# A minibinder against an archaeal YhbY family RNA-binding protein

The site on this archaeal YhbY family RNA-binding protein posed a problem of mixed chemistry. A helix and a neighbouring strand exposed nonpolar side chains among lysines, arginines and glutamates, so a binder had to cover a greasy surface while accommodating charges of both signs.

Target sequence: MIEISEIKVPRAIMEAAKSRDLQTTIRVGKGGLSESVMNEVNDQLGSRPLVKIKLNRGVAGEKYARLGIIAEIEEKTNSHAVFVRGNVAVLWRR

Starting binder sequence: SEEAEDELREIMLKLIKIARRIIKFLLKNGIASAKEAKAIEESLRKTFDKILDKYIDDSKDDDEDQ

Here is the predicted structure of the unmutated complex.
């Protein structure tokens, strides 16, 4: 099934996602999107409302490739990237 | 504006997800070959990168989002 879902994100979540106080807790590096990375993203999403990830340099040089990696994370962790800039994405599940 | 660029990134992310699901569907059902799927992806990449490069400036974001 192909879904084009409209996700309503609470305003407080959107504001928290853009906050400078939200720290990066997952970095995607040389190994790419390993099963270990996906498991950690899932684990953190189970205990935190927002999970901020960063793609280290060399993982994806093009904007399309970076967004593609984020899209794969969304799909495999059943989450939504509510904030995306550069190599940073903030994930929210709900 | 930053808000408009944020919205464009979100829209592009949604489009990429849909496009990849379509390509995976075509491959899984034998409708498209691997060569055809690669060509579709390359066309999407070129188009989307042009939009992103023209309307979004990420050169400063790498330093400001840390």
């Amino acid at each position: 099934m192909i879904e084009i879902s409209e996700i309503k994100v609470p305003r407080a979540i959107m504001e928290a996602a853009k906050s400078r106080d939200l720290q990066t807790t997952i970095r995607v590096g040389k190994g790419g999107l390993s099963e270990s990375v996906m498991n950690e993203v899932n684990d953190q999403l189970g205990s935190r409302p927002l999970v901020k990830i960063k793609l280290n340099r060399g993982v994806a040089g093009e904007k399309y490739a970076r967004l593609g990696i984020i899209a794969e994370i969304e799909e495999k962790t059943n989450s939504h990237a509510v904030f995306v800039r550069g190599n940073v994405a903030v994930l929210w599940r709900r | 504006s930053e808000e408009a660029e944020d919205e464009l990134r979100e829209i592009m992310l949604k489009l990429i997800k849909i496009a990849r699901r379509i390509i995976k569907f075509l491959l899984k059902n034998g409708i498209a070959s691997a060569k055809e799927a690669k060509a579709i992806e390359e066309s999407l990449r070129k188009t989307f990168d042009k939009i992103l490069d023209k309307y979004i400036d990420d050169s400063k974001d790498d330093d400001e989002d840390q």

The 66-residue binder had two helices and an acidic tail. Helix 1 lay across the target's helix around Leu67 and Ala71 and reached its strand at Val84 and Arg85. Helix 2 met target Glu62, Lys63 and Tyr64, and the tail ran past target Gly86 and Asn87.

Every structure and every effect on binding described here came from computation, not from experiment. Each round made one replacement in the working design, the best variant up to that point, and was compared with it.

## The binder's tail and helices

Round 1 tested Asp61Ser in the tail, where the aspartate had rested against target Arg85. The modelled interface was essentially unchanged, and the replacement was not kept. Serine made no lasting contact with the target, which suggested that the aspartate had contributed little despite lying beside a positive charge.

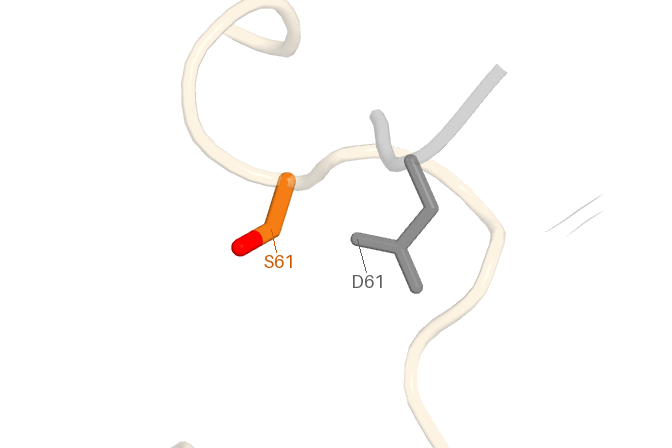
Binder Asp61Ser, with the old side chain in gray overlaid on the new pose and the new one in orange; target residues, blue in other close-ups, are too distant to be drawn. Here and below, any dashes link polar atoms that lie close in one sampled model; the description keeps to bonds found in a majority of the models.

In round 2, Asp53Trp replaced a helix 2 residue that had formed a salt bridge with target Lys63. The variant was expected to be a weaker binder and was dropped. It could not be placed reliably on the target, so its contacts were unknown. Losing the charge pair was a plausible cause, perhaps compounded by the bulk of the indole ring.

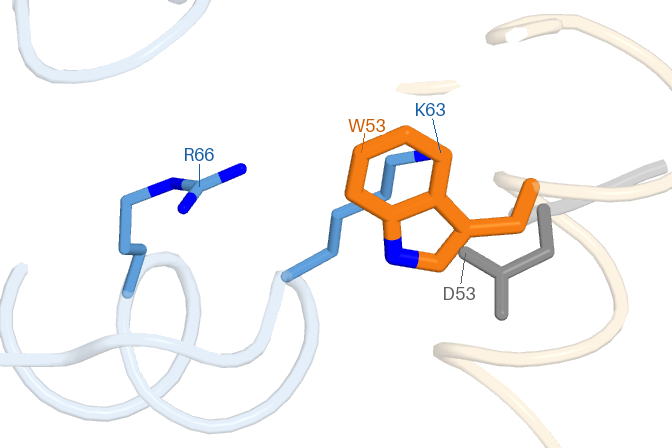
Binder Asp53Trp laid onto the earlier pose, with target Lys63 and Arg66.

Round 3 made Ile18Val in helix 1, at a position with no persistent target contact. Predicted binding stayed about level, and isoleucine remained. The valine leaned on target Ile4, near the N-terminus, but this peripheral nonpolar contact apparently added little.

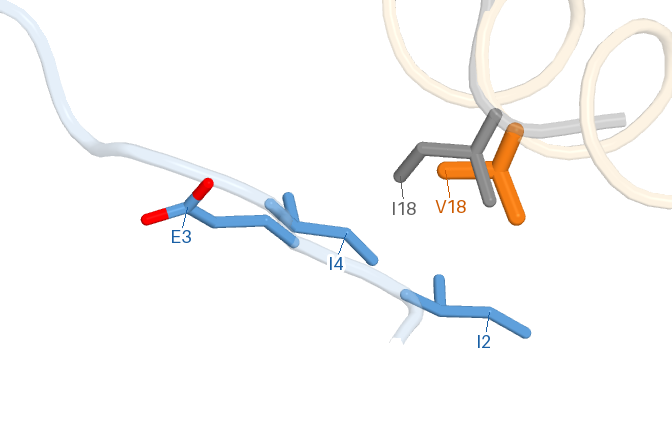
Binder Ile18Val near target Ile2, Glu3 and Ile4.

Asp61Glu, in round 4, lengthened the tail residue lying against target Arg85 while preserving its charge. The modelled interface neither improved nor deteriorated, so the working design stood. Glutamate found no stable partner, and its extra reach did not yield a salt bridge with the arginine.

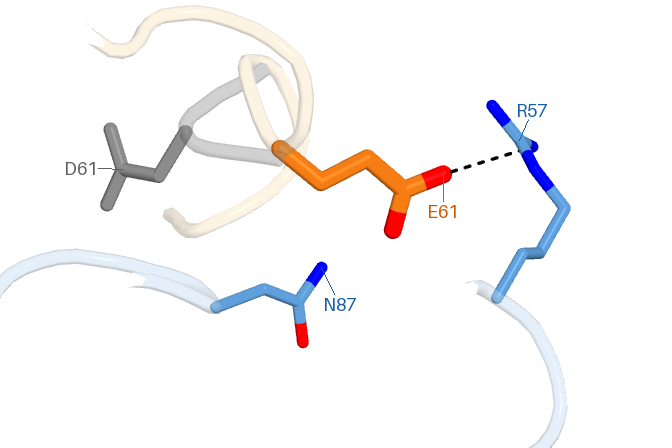
Binder Asp61Glu with target Arg57 and Asn87, the old binder overlaid on the new pose.

Round 5 reversed a charge in helix 1 with Arg9Asp. The arginine had packed against target Val84 and Arg85, bringing two positive charges close together. The modelled interface deteriorated, and arginine was retained. No dependable bound arrangement emerged, so any explanation was tentative. The long side chain may have provided packing that outweighed the repulsion and that a short aspartate could not supply.

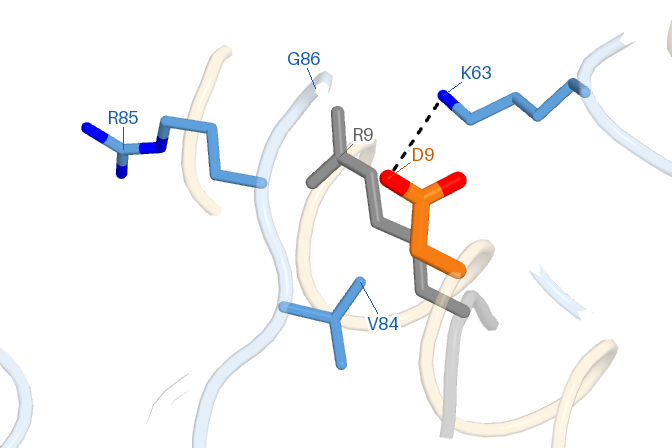
Binder Arg9Asp with target Lys63, Val84, Arg85 and Gly86.

## Along the tail

Round 6 introduced Asp61Tyr, placing an aromatic ring where aspartate had touched target Arg85. This variant was expected to be a stronger binder and became the working design. Tyrosine also lay against Arg85, and binder Asp58 gained a hydrogen bond to the backbone of target Gly86. Since serine had made no difference, removing the charge was unlikely to be enough. The broad ring probably offered arginine a better packing surface and may have steadied the tail.

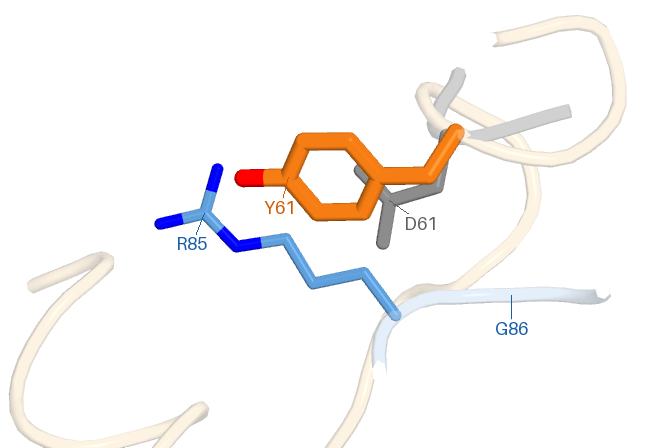
Binder Asp61Tyr beside target Arg85 and Gly86.

Round 7 tried Asp58Glu. This tail aspartate had contacted target Lys63 and Gly86, paired with Arg66 and hydrogen-bonded to the Gly86 backbone. Little changed in predicted binding, and aspartate stayed. Glutamate preserved the Lys63 contact and the hydrogen bond but not the salt bridge, while binder Leu13 lost touch with target Glu74. The Arg66 pairing therefore seemed dispensable in this setting.

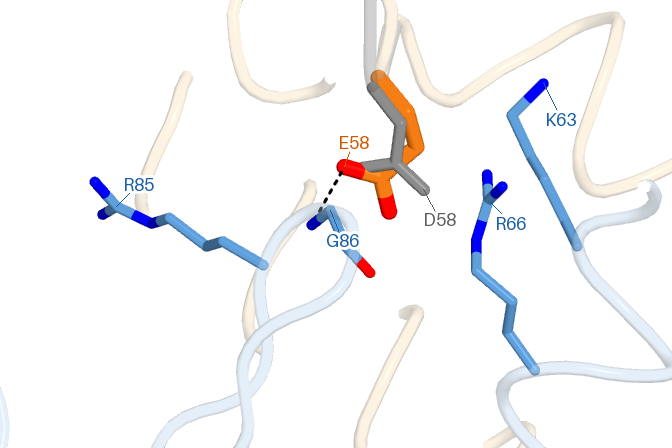
Binder Asp58Glu among target Lys63, Arg66, Arg85 and Gly86.

In round 8, Gln66Met altered the binder's C-terminal residue, which had no regular partner on the target. The modelled interface was about as good as before, and the replacement was left out. Methionine only grazed the target's Arg20, as might be expected of a mobile chain end.

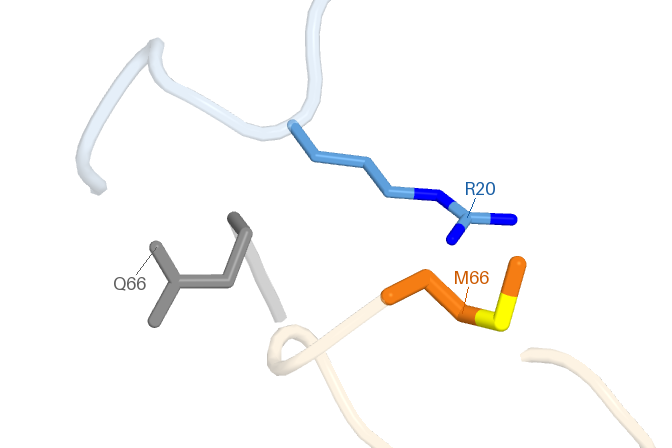
Binder Gln66Met and target Arg20, the old binder overlaid on the new pose.

## Helix 2 and the target's N-terminal edge

Round 9 made Asp49Asn in helix 2. The aspartate had hydrogen-bonded to the backbone of target Tyr64 while pressing against target Glu62, another negative residue. The modelled interface improved, and Asn49 was carried forward. Asparagine kept the backbone bond, packed against both residues and formed a hydrogen bond with Glu62, although binder Leu13 and Lys17 stopped packing against target Glu74. A neutral amide of similar size had probably turned a repulsion into an attraction.

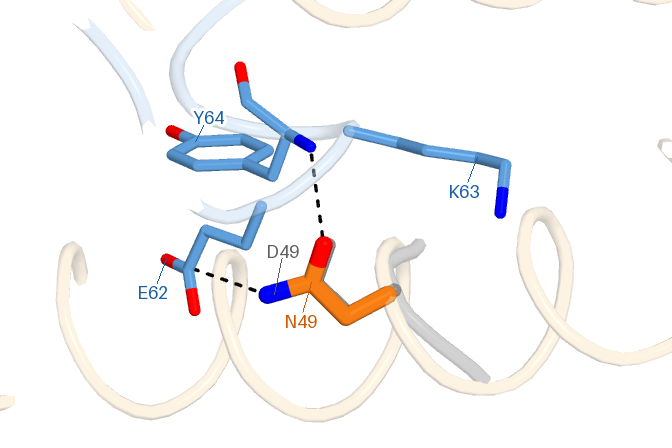
Binder Asp49Asn with target Glu62, Lys63 and Tyr64.

Asp53Leu, in round 10, put a nonpolar side chain in place of the salt-bridge partner of target Lys63. The result was expected to be a weaker binder and was set aside. Leucine still touched the lysine, and nearby contacts rearranged: binder Asp58 paired with Lys63, and binder Asn49 traded its hydrogen bond to target Glu62 for one to the Lys63 backbone. Together with the tryptophan result, this suggested that nonpolar contact could not substitute for the charge at position 53.

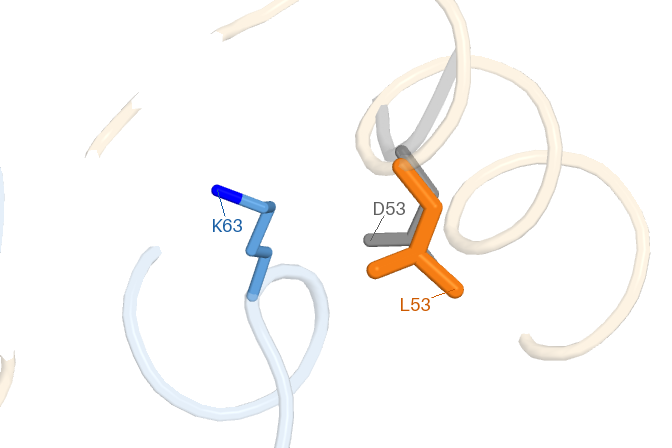
Binder Asp53Leu beside target Lys63.

Round 11 applied Ile18Val to the updated working design, in which the isoleucine now touched target Ile4. Predicted binding again held steady, and Ile18 stayed. Valine maintained the same contact, so the extra carbon of isoleucine appeared unimportant at this edge.

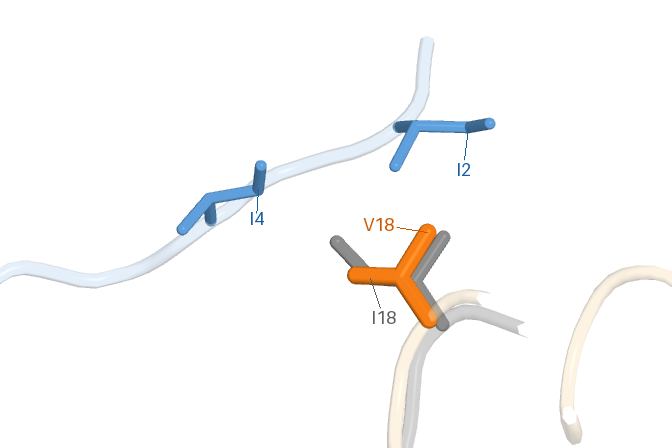
Binder Ile18Val with target Ile2 and Ile4.

In round 12, Leu52Tyr enlarged a helix 2 residue seated against target Lys63 and Leu67. There was no appreciable change in the modelled interface, and leucine was retained. Tyrosine touched the same pair, and binder Phe48 now reached both as well, while binder Asp58 no longer packed against Lys63. A single ring seemed to fit without offering a net advantage.

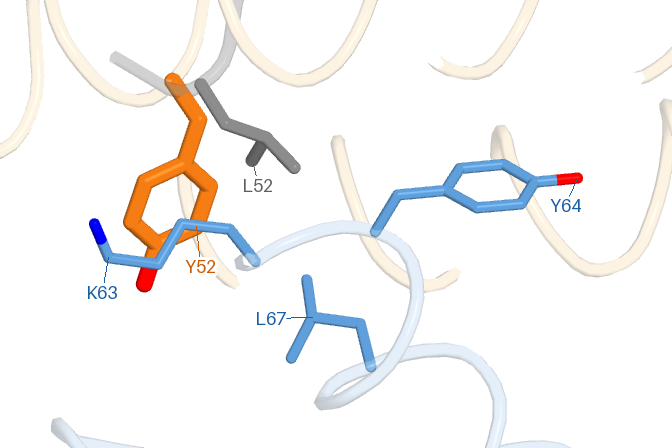
Binder Leu52Tyr with target Lys63, Tyr64 and Leu67.

Round 13 tested Arg21Thr in helix 1, where arginine had only brushed target Glu3. The variant was expected to bind about equally well and was not adopted. Threonine settled against target Ile2, apparently exchanging one minor contact near the target's N-terminus for another.

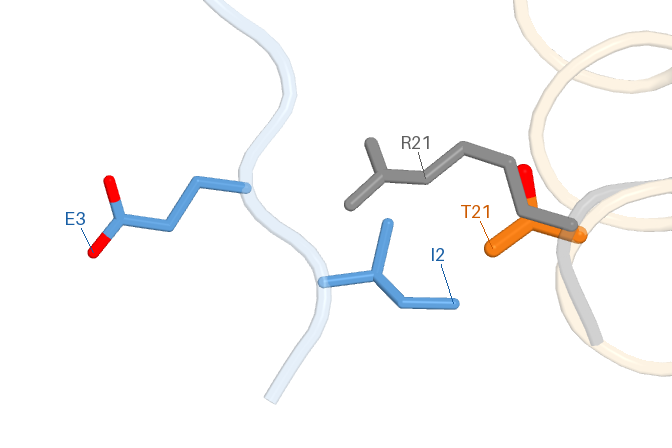
Binder Arg21Thr near target Ile2 and Glu3.

Leu52Val, in round 14, shortened the side chain lying against target Lys63 and Leu67. The modelled interface deteriorated, so Leu52 remained. Valine reached both residues, but binder Glu41 lost its hydrogen bond and packing with target Tyr64, and binder Asn49 lost its hydrogen bond to target Glu62. The smaller, beta-branched residue may have filled the space less well and changed how helix 2 sat along the target.

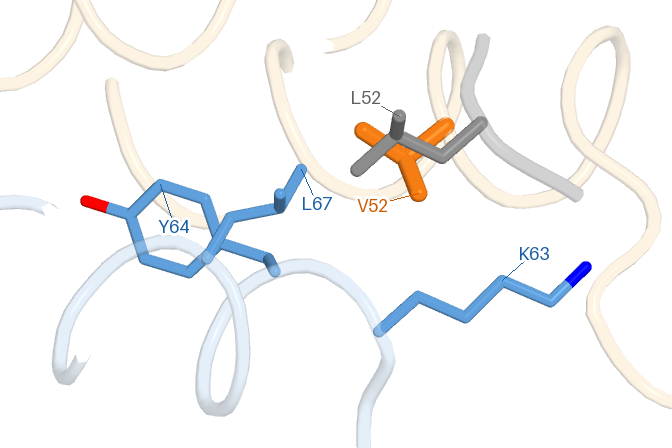
Binder Leu52Val with target Lys63, Tyr64 and Leu67.

## The nonpolar centre and adjoining strand

Round 15 made Leu13Ile in helix 1, where leucine had covered target Leu67, Ile70 and Ala71. The isomer was expected to be a stronger binder and became the working design. Isoleucine touched Leu67 and Ala71 but not Ile70. Elsewhere, binder Arg9 gained a hydrogen bond to the backbone of target Val84, binder Glu10 met target His80, and binder Ile16 met target Gly68. The benefit probably lay in how the altered branching seated the surrounding helix.

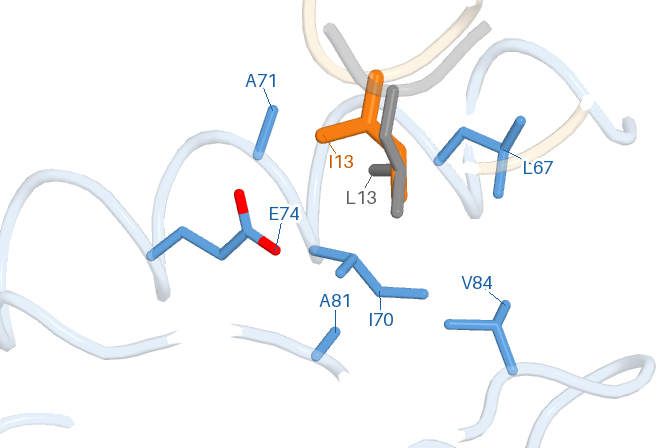
Binder Leu13Ile among target Leu67, Ile70, Ala71, Glu74, Ala81 and Val84.

Round 16 made the opposite exchange one helical turn away, Ile16Leu, at a residue touching target Tyr64, Leu67 and Gly68. Here the modelled interface deteriorated, and isoleucine was kept. Leucine held on to Tyr64 and Leu67, but neither it nor binder Arg20 packed against Gly68. Binder Asn49 also lost its packing with Tyr64, and binder Ile56 its backbone hydrogen bond to target Lys63. Branching near the backbone may have better matched the shallow surface at the glycine.

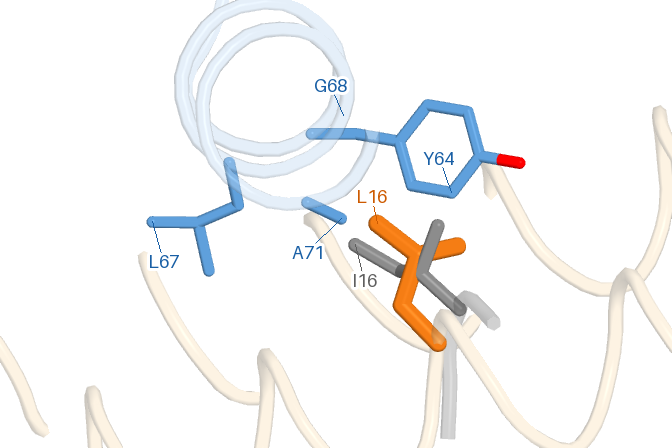
Binder Ile16Leu with target Tyr64, Leu67, Gly68 and Ala71.

In round 17, Leu52Trp replaced the helix 2 leucine, by then in contact with target Lys63, Tyr64 and Leu67. This variant was expected to be a much weaker binder and was discarded. Tryptophan touched Lys63 and Leu67, but the binder shifted on the target. Binder Arg9 lost its hold on target Val84, and binder Glu10 left target His80. New salt bridges from binder Lys24 to target Glu72 and Glu75 did not compensate. The double ring probably exceeded the room that had sufficed for tyrosine.

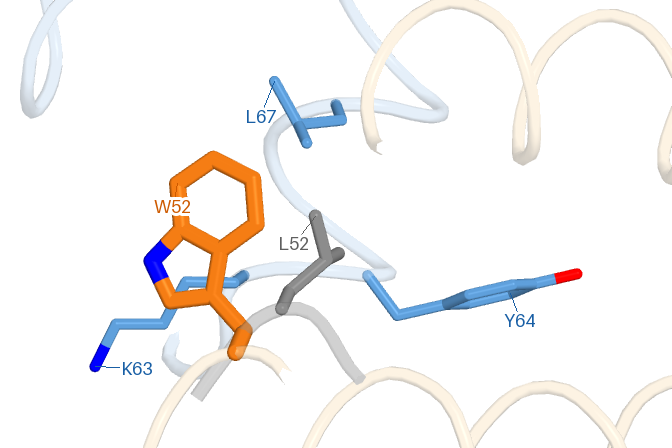
Binder Leu52Trp with target Lys63, Tyr64 and Leu67.

Round 18 tested Glu10Leu in helix 1, where glutamate had leaned on target His80. The modelled interface improved, and the replacement joined the working design. Leucine lay across target Ala81, Val82 and Val84. Binder Asp6 gained packing with target Arg85, binder Ile13 reached target Ile70, and binder Lys17 paired with target Glu75, although binder Arg9 lost its hydrogen bond to the Val84 backbone. This nonpolar stretch of strand likely suited a hydrocarbon better than a carboxylate, which is costly to remove from water.

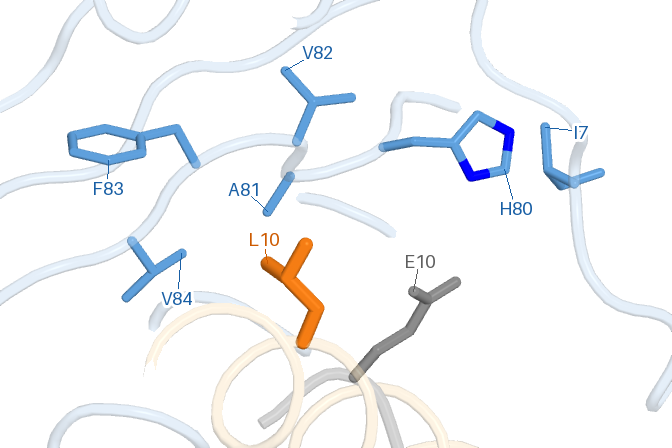
Binder Glu10Leu with target Ile7 and His80 through Val84.

Leu10Val, in round 19, trimmed the side chain covering target Ala81, Val82 and Val84. Predicted binding was much the same, and leucine stayed. Valine only skimmed Ala81 and Val82, binder Lys17 lost its contacts with target Glu75, and binder Asp58 ceased packing against target Lys63. These losses did not explain the level outcome, but being uncharged and nonpolar may have mattered more than size at position 10.

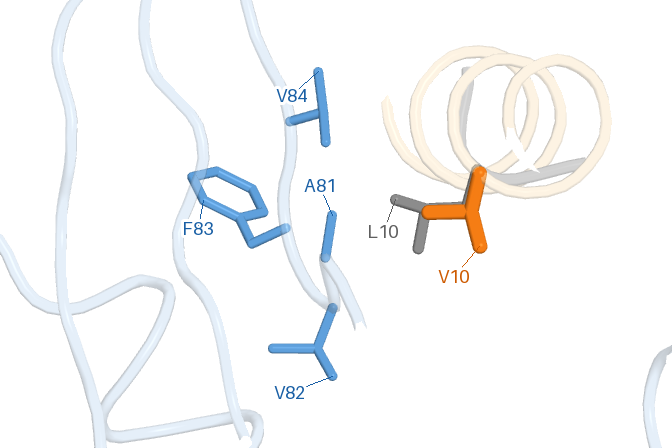
Binder Leu10Val with target Ala81, Val82, Phe83 and Val84.

## The interface as a whole

The best design of the series carried Glu10Leu/Leu13Ile/Asp49Asn/Asp61Tyr. It was expected to be a far stronger binder than the starting design, and its interface was predicted with confidence.

Final binder sequence: SEEAEDELRLIMIKLIKIARRIIKFLLKNGIASAKEAKAIEESLRKTFNKILDKYIDDSKYDDEDQ

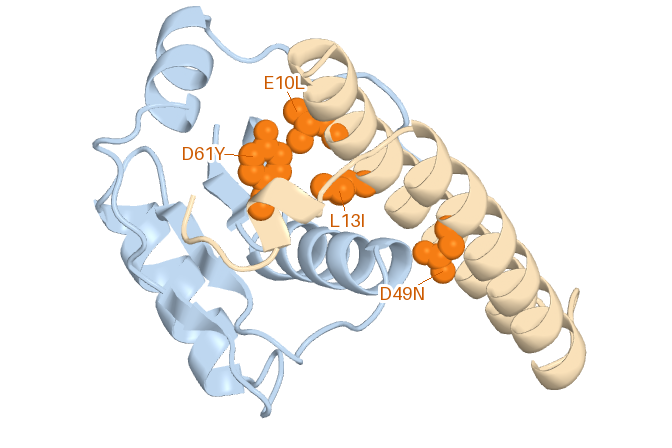
The final complex, with the target in pale blue, the binder in pale orange and the side chains that differ from the start as orange spheres.

The predictions favored a closely fitted nonpolar centre. Isoleucine was preferred to leucine at binder positions 13 and 16, over the target helix around Leu67, Gly68 and Ala71. Leucine or valine suited position 10, facing the target strand. Position 52 accepted leucine or tyrosine against target Lys63 and Leu67, whereas valine appeared too small and tryptophan much too large.

Around that centre, the predictions favored side chains matched to individual target residues: a neutral amide at binder position 49 beside Glu62, aspartate at 53 opposite Lys63, tyrosine at 61 against Arg85, and the long arginine at 9 across Val84 and Arg85. The replacements tried at binder positions 18, 21, 58 and 66 made little difference. The choices to avoid, by these predictions, were an acid at binder position 9, 10 or 49, a nonpolar substitute for Asp53, and enough bulk at position 52 to displace the binder.